Side-chain changes in a helical minibinder against a TenI domain protein

The starting design is a helical minibinder of 76 residues that lays its second and third helices against a thiamine phosphate synthase/TenI domain-containing protein from Sphingomonadaceae. All structures and binding effects described here are computed rather than measured, and they may be mistaken.

Target sequence: MANLNRNIDPRRHAWLMTDPRIDDALFATLRALPPGAGVVFRHYDLSRGERHRLFLRVRRLAQARGLRISAGGGLPGAPAHGGPRAATYPVHDRRQAVAARRAGATWLFVSPVHATRSHPGTTPLGIRRAVALAQGGGGRRVALGGMTAARWLRLRYYGFDGWAAIDGLTAR

Starting design: MSDYEKIKKALEELAKAKNLTPEELEEKYNEILEAIMEAGDRAYEAGDYEEFEKFKELFKELQKIADDLEKKIKKR

Co-folded model of the target and the binder:
Amino acid sequence: MANLNRNIDPRRHAWLMTDPRIDDALFATLRALPPGAGVVFRHYDLSRGERHRLFLRVRRLAQARGLRISAGGGLPGAPAHGGPRAATYPVHDRRQAVAARRAGATWLFVSPVHATRSHPGTTPLGIRRAVALAQGGGGRRVALGGMTAARWLRLRYYGFDGWAAIDGLTAR
Amino acid sequence: MSDYEKIKKALEELAKAKNLTPEELEEKYNEILEAIMEAGDRAYEAGDYEEFEKFKELFKELQKIADDLEKKIKKR
């Protein structure tokens, strides 16, 4: 165990945030994730029927791969992302951190930690504020926003149990 | 001086800082955090887990000092 960084597969601690722009690569990306990774299903711009059909395909693959899954927007058959009793919870400020804990969420998704191409006009929290929002007992913390495996490897023992990305996890 | 003593001294200097702007706080925080992370990673890769834990404690000190300074900056 002389070099623990070589013994850690950061993809086992990663969450894919699905996005319509990776649509052609979505299933290839999911198949590349190792067991223990996660996916947050989004796709809010689809009709309810189309969204549900896509979710069922994603869930089937996630189950077969041993991936964690949650979904935003009240989708039946999924643990929720955000809202009461959510399993995963988006946190951008202090009030959301409190709400996440009241919901009993296992995973707090603190964002945006760094600047991202997805939201170029948004001011990032920076590491200091992201860590401050992540403080507290219990639960697990996921860093989202401009994250890479390398950035997470630097932070893993300083407040973050995992990392999330939209583009940084897309398979080619 | 050891990495620990250098970082501890930098934390003491930050804790005494007067009239920092928010930008100066962020710059000094990031400098000290980088030093903590580099020293901690070296200790961990060497198998010196007791030393690694000392750097994690310095990280907690940094967070507390920065939080206290932020409160002072936000006063009227």
């Amino acid at each position: 165990m002389a070099n623990l960084n070589r013994n850690i597969d950061p993809r086992r601690h990663a969450w894919l945030m699905t996005d319509p722009r990776i649509d052609d690569a979505l299933f290839a990306t999911l198949r590349a994730l190792p067991p223990g990774a996660g996916v947050v299903f989004r796709h809010y711009d689809l009709s309810r029927g189309e969204r549900h059909r896509l979710f069922l395909r994603v869930r089937r693959l996630a189950q077969a791969r041993g991936l964690r899954i949650s979904a935003g927007g009240g989708l039946p058959g999924a643990p929720a992302h955000g809202g009461p009793r959510a399993a995963t919870y988006p946190v951008h400020d202090r009030r959301q951190a409190v709400a996440a804990r009241r919901a009993g969420a296992t995973w707090l998704f603190v964002s945006p930690v760094h600047a991202t191409r997805s939201h170029p006009g948004t001011t990032p929290l920076g590491i200091r504020r992201a860590v401050a929002l992540a403080q507290g007992g219990g639960g697990r913390r996921v860093a989202l926003g401009g994250m890479t495996a390398a950035r997470w490897l630097r932070l893993r023992y300083y407040g973050f149990d995992g990392w999330a990305a939209i583009d940084g996890l897309t398979a080619r | 001086m050891s990495d620990y003593e250098k970082i501890k001294k930098a934390l003491e200097e930050l804790a005494k800082a007067k009239n920092l702007t928010p930008e100066e706080l962020e710059e000094k925080y990031n400098e000290i955090l980088e030093a903590i992370m580099e020293a901690g990673d070296r200790a961990y890769e060497a198998g010196d887990y007791e030393e690694f834990e000392k750097f994690k404690e310095l990280f907690k000190e940094l967070q507390k000092i920065a939080d206290d300074l932020e409160k002072k900056i936000k006063k009227r």

At one end of the interface, binder E26 and E70 form salt bridges with target R128, and E70 also reaches R129. Nearby, binder Y29, L33, F59, Q63 and A66 cover the target helix bearing I127, R128 and V131. Binder E34 and D41 pair with target R154, while M37 lies against R154, L155 and Y158. At the other end, binder Y44 and F52 meet target Y157. Each variant is made from, and compared with, the best design so far, called the parent.

The first variant changes N to K at position 30 and E to D at position 38, both in the second helix. With these applied, predicted binding is greatly enhanced. N30 has no stable contact, whereas K30 rests against target I127, which binder L33 largely relinquishes. E38 only grazes target R154, but the shorter D38 forms a salt bridge with it, perhaps because its carboxylate is better placed. Binder L25 also gains contact with target R128, and F59 with Q135. Neither change can be credited alone, and both pass into the new parent.

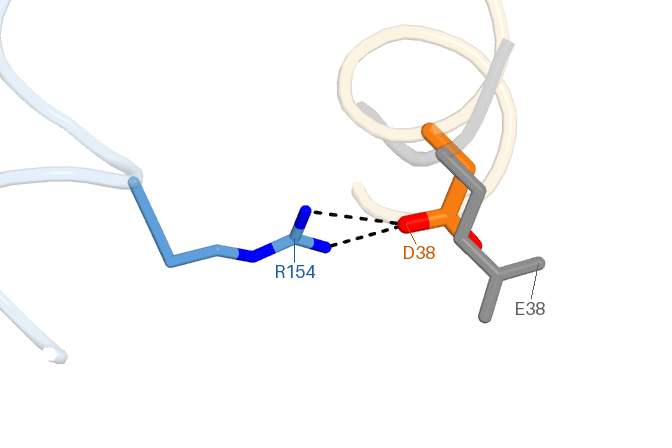
E to D at position 38 beside target R154, with the old side chain in gray, the new one in orange and target residues in blue. Only one of the repeated predictions is pictured each time, with dashes for its possible hydrogen bonds; only those that persist from model to model count as bonds in the text.

Changing Y to F at position 29, in the second helix, is a large predicted loss for binding. Y29 lies against target I127 and R128, while F29 keeps only R128. The missing hydroxyl may help seat the ring, although no hydrogen bond to the target is evident. The parent keeps Y29.

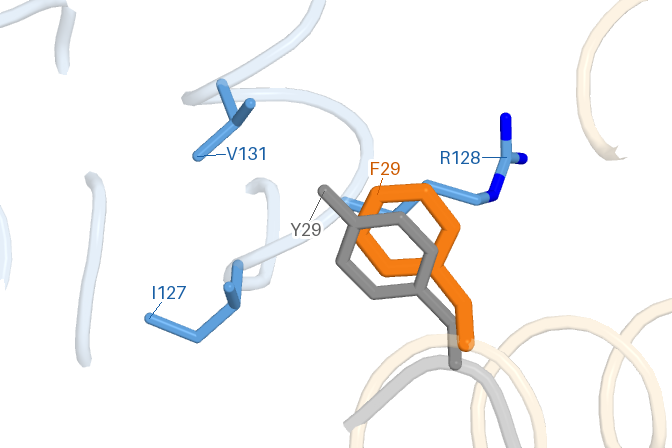
Y to F at position 29, with target I127, R128 and V131.

A change of Q to M at position 63, in the third helix, yields a much looser binder in the model. Q63 only brushes target V131, A132 and Q135, and the variant cannot be placed reliably on the target. A polar amide may suit this margin better than a hydrophobic chain, but such light contacts do not explain the size of the loss.

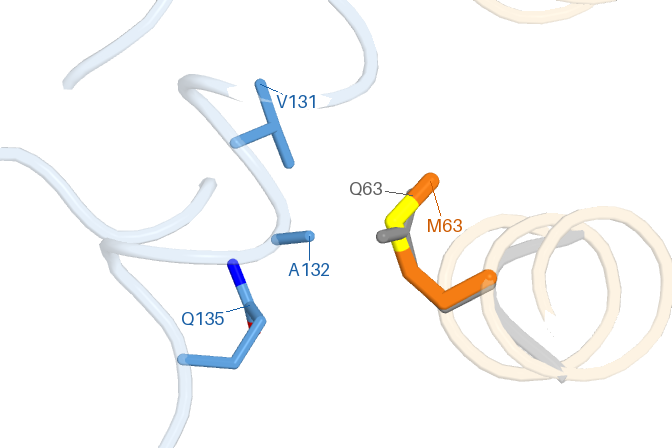
Q to M at position 63, overlaid on the parent's pose near target V131, A132 and Q135.

For the variant combining Y to F at position 29 with M to Q at position 37, the interface is predicted to bind far worse. No dependable pose emerges. In the parent, M37 offers a flexible, nonpolar surface to target R154 and Y158, which glutamine would make more polar. Since F29 is already costly alone, the effect of Q37 remains unknown.

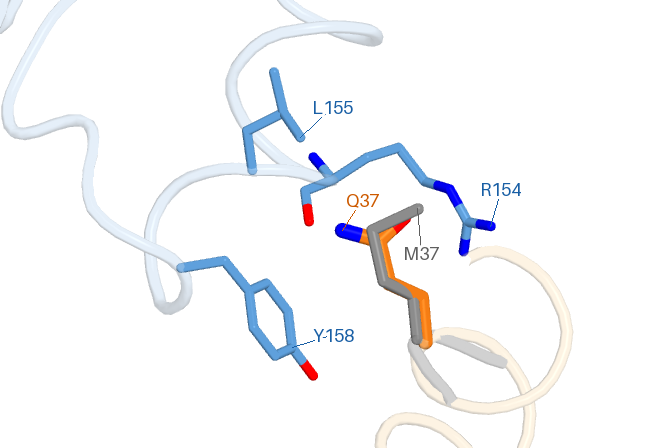
M to Q at position 37, superimposed on the parent's pose with target R154, L155 and Y158.

With E to Q at both positions 45 and 70, computed affinity falls steeply. E45, in the second helix, skims target N5 and R6, whereas Q45 hydrogen-bonds to the backbone of N3 and L4. Q70, in the third helix, still touches and hydrogen-bonds to target R128, but the salt bridges to R128 and R129 are gone. Neutral hydrogen bonds seem a poor exchange for charge on this arginine-rich surface.

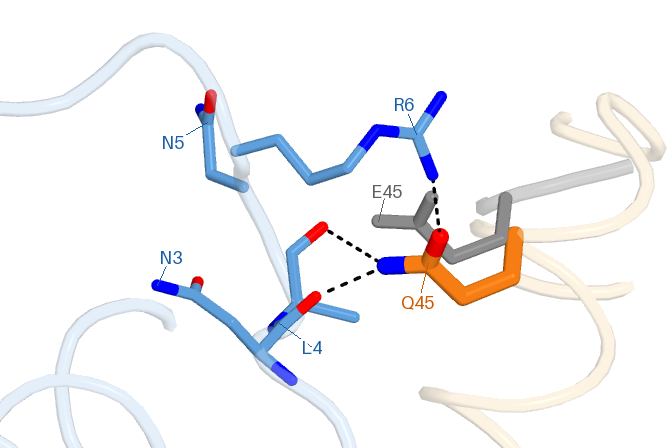
E to Q at position 45, with target N3, L4, N5 and R6.

Versus the parent, the variant with E to V at position 45 and F to L at position 59 is probably a much weaker binder. Its placement is uncertain. The parent's F59, in the third helix, spans target V131, Q135 and Y158, a patch that leucine may cover less fully. Valine meanwhile removes a negative charge near target R6, so either change could be responsible.

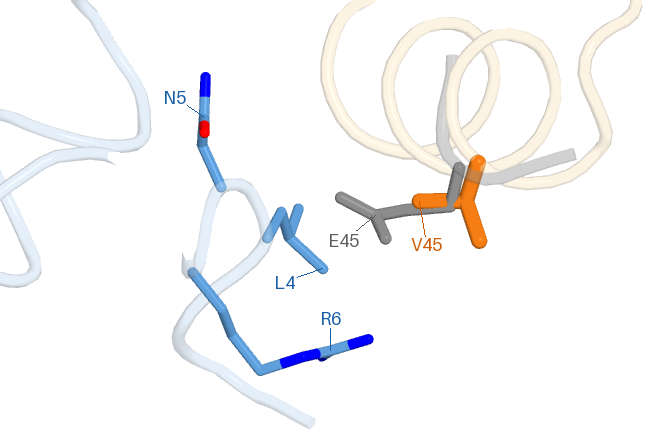
E to V at position 45, laid onto the parent's pose beside target L4, N5 and R6.

With Y to F at position 44 and E to R at position 70, binding is presumably much reduced. The model finds no convincing arrangement for the complex. In this parent, Y44, in the second helix, touches and hydrogen-bonds to target Y157, and phenylalanine cannot make that bond. R70 would bring a positive charge to target R128 and R129, where repulsion is likely.

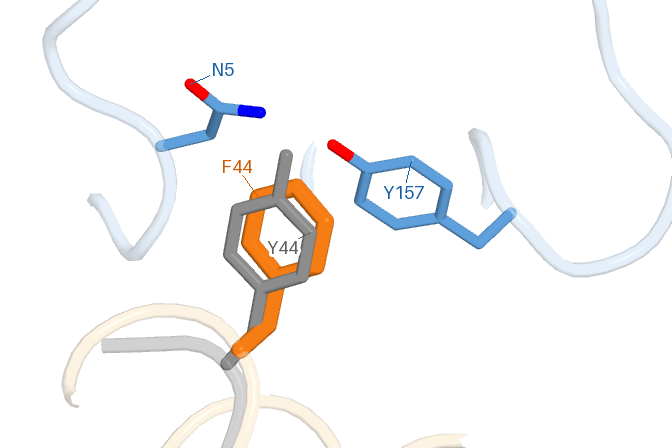
Y to F at position 44, overlaid on the parent's pose with target N5 and Y157.

Pairing E to S at position 45 with F to I at position 59 is a heavy loss for predicted binding. The binder adopts a different pose, in which S45 touches target G82 and hydrogen-bonds to the backbone of G83, while I59 meets the target's own Y44 and D45. These contacts lie outside the original site and more likely reflect a destabilized interface than a useful alternative.

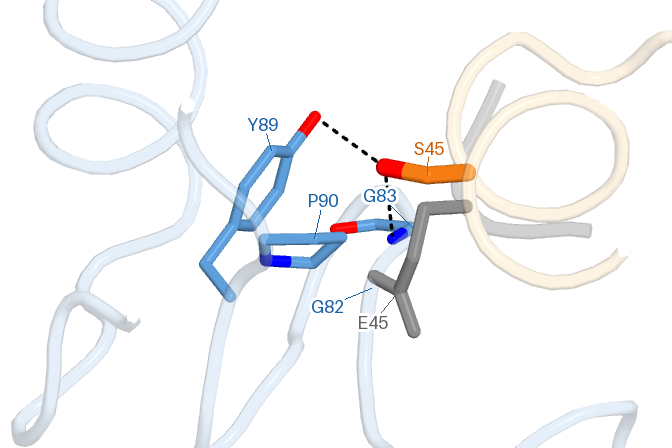
E to S at position 45, with the parent laid onto the new pose near target G82, G83, Y89 and P90.

Changing D to N at position 38 together with E to K at position 70 yields what is expected to be a far looser binder. No reliable pose is found. Both changes remove carboxylates that pair with target arginines, R154 for D38 and R128 and R129 for E70, so electrostatic attraction plausibly weakens at both helices of the site.

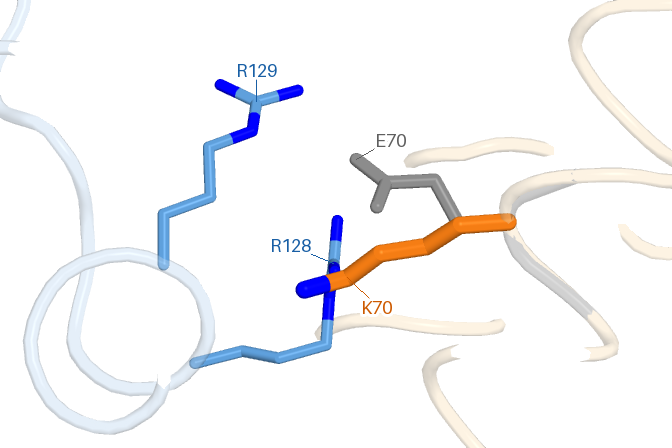
E to K at position 70, superimposed on the parent's pose beside target R128 and R129.

For the variant with only E to F at position 45, the modelled interface binds much worse. The new ring rests against target N3, replacing the glutamate's faint contacts with N5 and R6. Position 45 therefore matters more than its contacts suggest, possibly because a negative charge near the target's basic N-terminal loop helps without a fixed salt bridge.

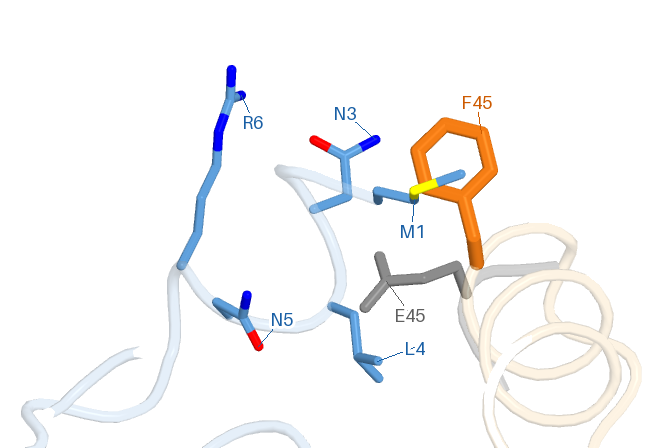
E to F at position 45, with the target's M1 and N3 to R6.

With L to A at position 33 and K to R at position 56, predicted affinity drops sharply. L33, in the second helix, has only a glancing contact with target I127, and A33 has no stable one. K56, in the third helix, lightly touches target Y157 and Y158, while R56 lies against Y157 and hydrogen-bonds to the backbone of R156. The pose shifts, however, and these local contacts do not account for the loss.

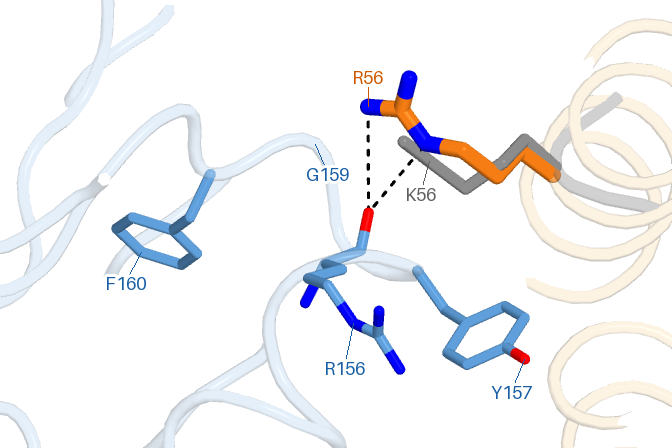
K to R at position 56, with the parent laid onto the new pose near target R156, Y157, G159 and F160.

The variant with D to F at position 41 and F to V at position 59 is probably far weaker than the parent. D41, in the second helix, forms a salt bridge with target R154, whereas F41 finds no lasting partner. V59 keeps target Y158 but no longer reaches V131 or Q135. Binder Q63 settles against target A132, and L25 leaves R128. Lost charge and reduced nonpolar coverage may both contribute.

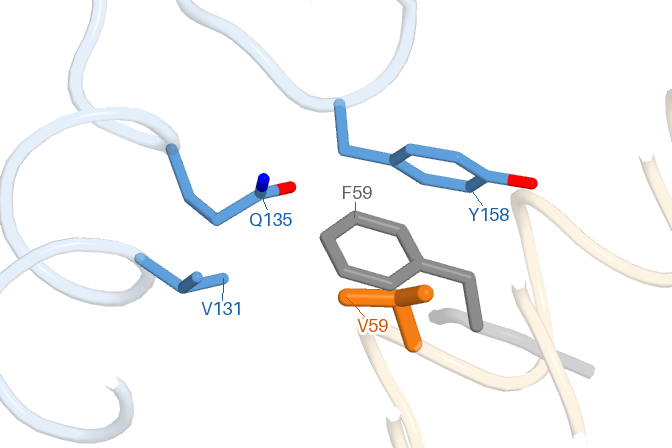
F to V at position 59, with target V131, Q135 and Y158.

With D to N at position 38 and E to R at position 45, binding is presumably reduced. N38 holds target R154 by a hydrogen bond in place of a salt bridge, and R45 makes no stable contact. Binder L33 regains target I127, but Y29 and K30 lose it, and L25 loses R128. The result fits a preference for acids, although the milder decline despite a reversed charge suggests that charge is not the whole explanation at position 45.

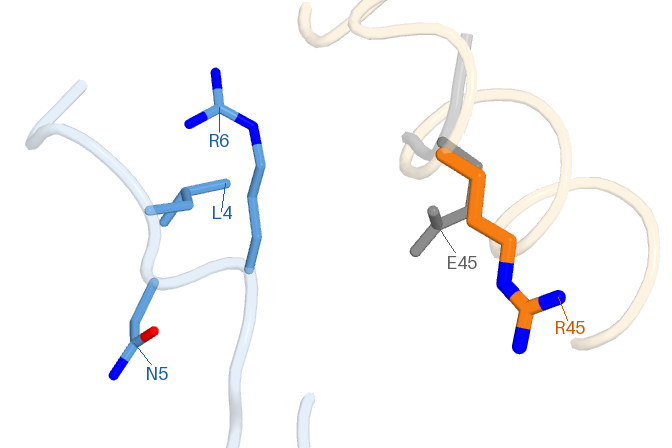
E to R at position 45, with target L4, N5 and R6.

Combining E to R at position 26 with F to H at position 59 is a large computed loss for binding. The variant has no trustworthy pose. E26, in the second helix, lies along target R128 and forms a salt bridge with it, so arginine would set like charges together. Histidine also offers V131 and Y158 of the target a smaller, more polar ring. The parent remains the first variant.

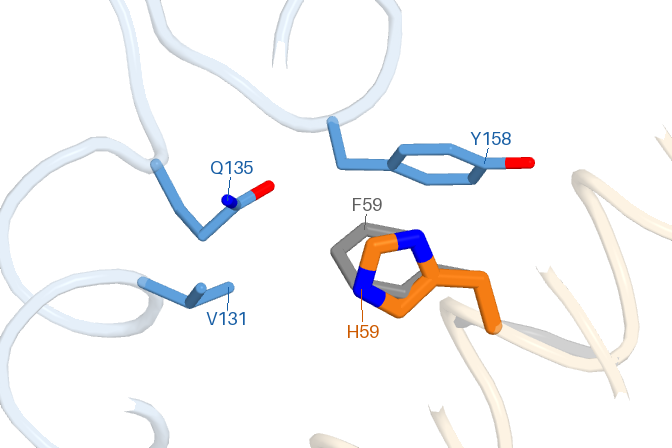
F to H at position 59, overlaid on the parent's pose with target V131, Q135 and Y158.

Changing P to E at position 22 and E to D at position 26, both early in the second helix, yields a tighter binder in the model. P22 has no stable contact, but E22 forms salt bridges with target R128 and R129. D26 also pairs with both, where E26 reaches only R128. Acids about one helical turn apart appear well suited to these adjacent arginines. Their separate contributions are unresolved, and both are carried into the new parent.

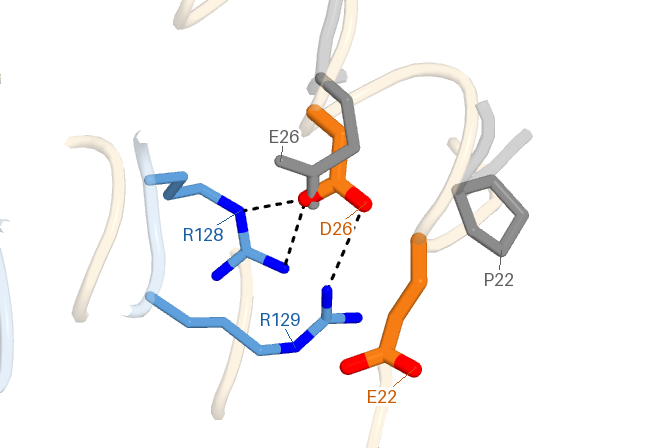
P to E at position 22 and E to D at position 26, with target R128 and R129.

For the variant with Y to E at position 44, the interface is predicted to bind better. In this parent, Y44 rests only against target L4. E44 keeps that contact, extends to R6 and Y157, hydrogen-bonds to Y157 and forms a salt bridge with R156. Binder K56 also gains a hydrogen bond to the backbone of target Y157. Glutamate apparently suits this partly basic pocket by supplying both a charge and a hydrogen-bond acceptor. This variant becomes the parent.

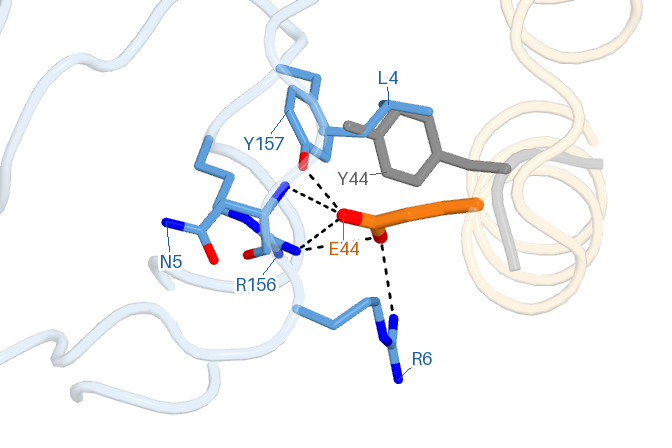
Y to E at position 44, with target L4, N5, R6, R156 and Y157.

With E to K at position 44 and F to Y at position 59, expected affinity falls steeply. K44 still touches target L4 and Y157 but loses R6, the salt bridge to R156 and the hydrogen bond to Y157. Y59 stays against target Y158 and hydrogen-bonds to its backbone, giving up V131 and Q135. Binder K56 loses its backbone bond, and L33 replaces Y29 and K30 at target I127. Charge reversal is a plausible cause, though the added hydroxyl may share the blame.

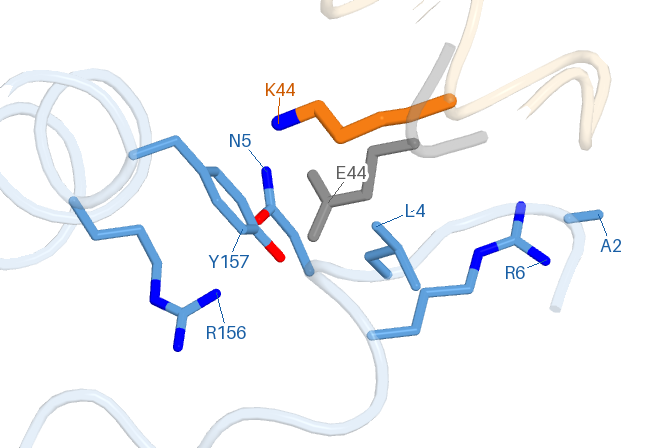
E to K at position 44, with target L4, R6, R156 and Y157 among the residues drawn.

The best design overall carries E22, D26, K30, D38 and E44. It is predicted to bind far better than the starting design, and its interface is modelled with confidence.

Final design: MSDYEKIKKALEELAKAKNLTEEELDEKYKEILEAIMDAGDRAEEAGDYEEFEKFKELFKELQKIADDLEKKIKKR

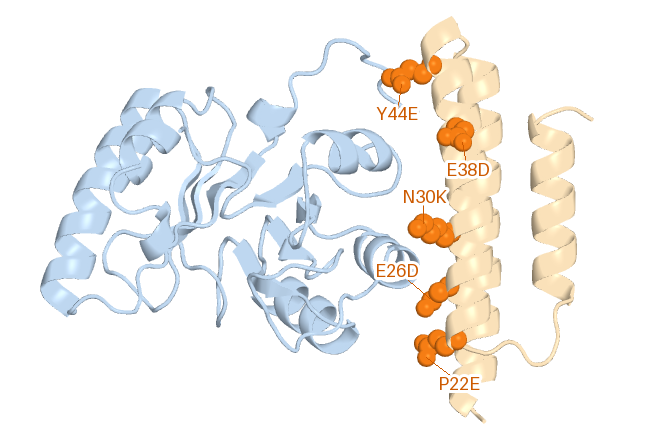
The final complex, with the target in pale blue, the binder in pale orange and the side chains that differ from the start as orange spheres.

The predictions favor a binder that meets this target's arginines with carboxylates: positions 22, 26 and 70 at target R128 and R129, positions 38 and 41 at R154, and position 44 at R156. Glutamate is also preferred at position 45, despite its faint contacts. Between these charges, the favored design keeps Y29 and K30 against target I127, M37 against R154 and Y158, and F59 across V131, Q135 and Y158. Binder Y49 and F52 cover target L4, and K56 bonds to the backbone of Y157.

The clearest things to avoid, each unfavorable by itself in the predictions, are phenylalanine at position 29 or 45 and methionine at position 63. Every variant that neutralizes or reverses an interface acid, or replaces F59, also fares worse, although nearly all of these involve paired changes. The modelled preference is thus for acidic side chains around a preserved aromatic and nonpolar center.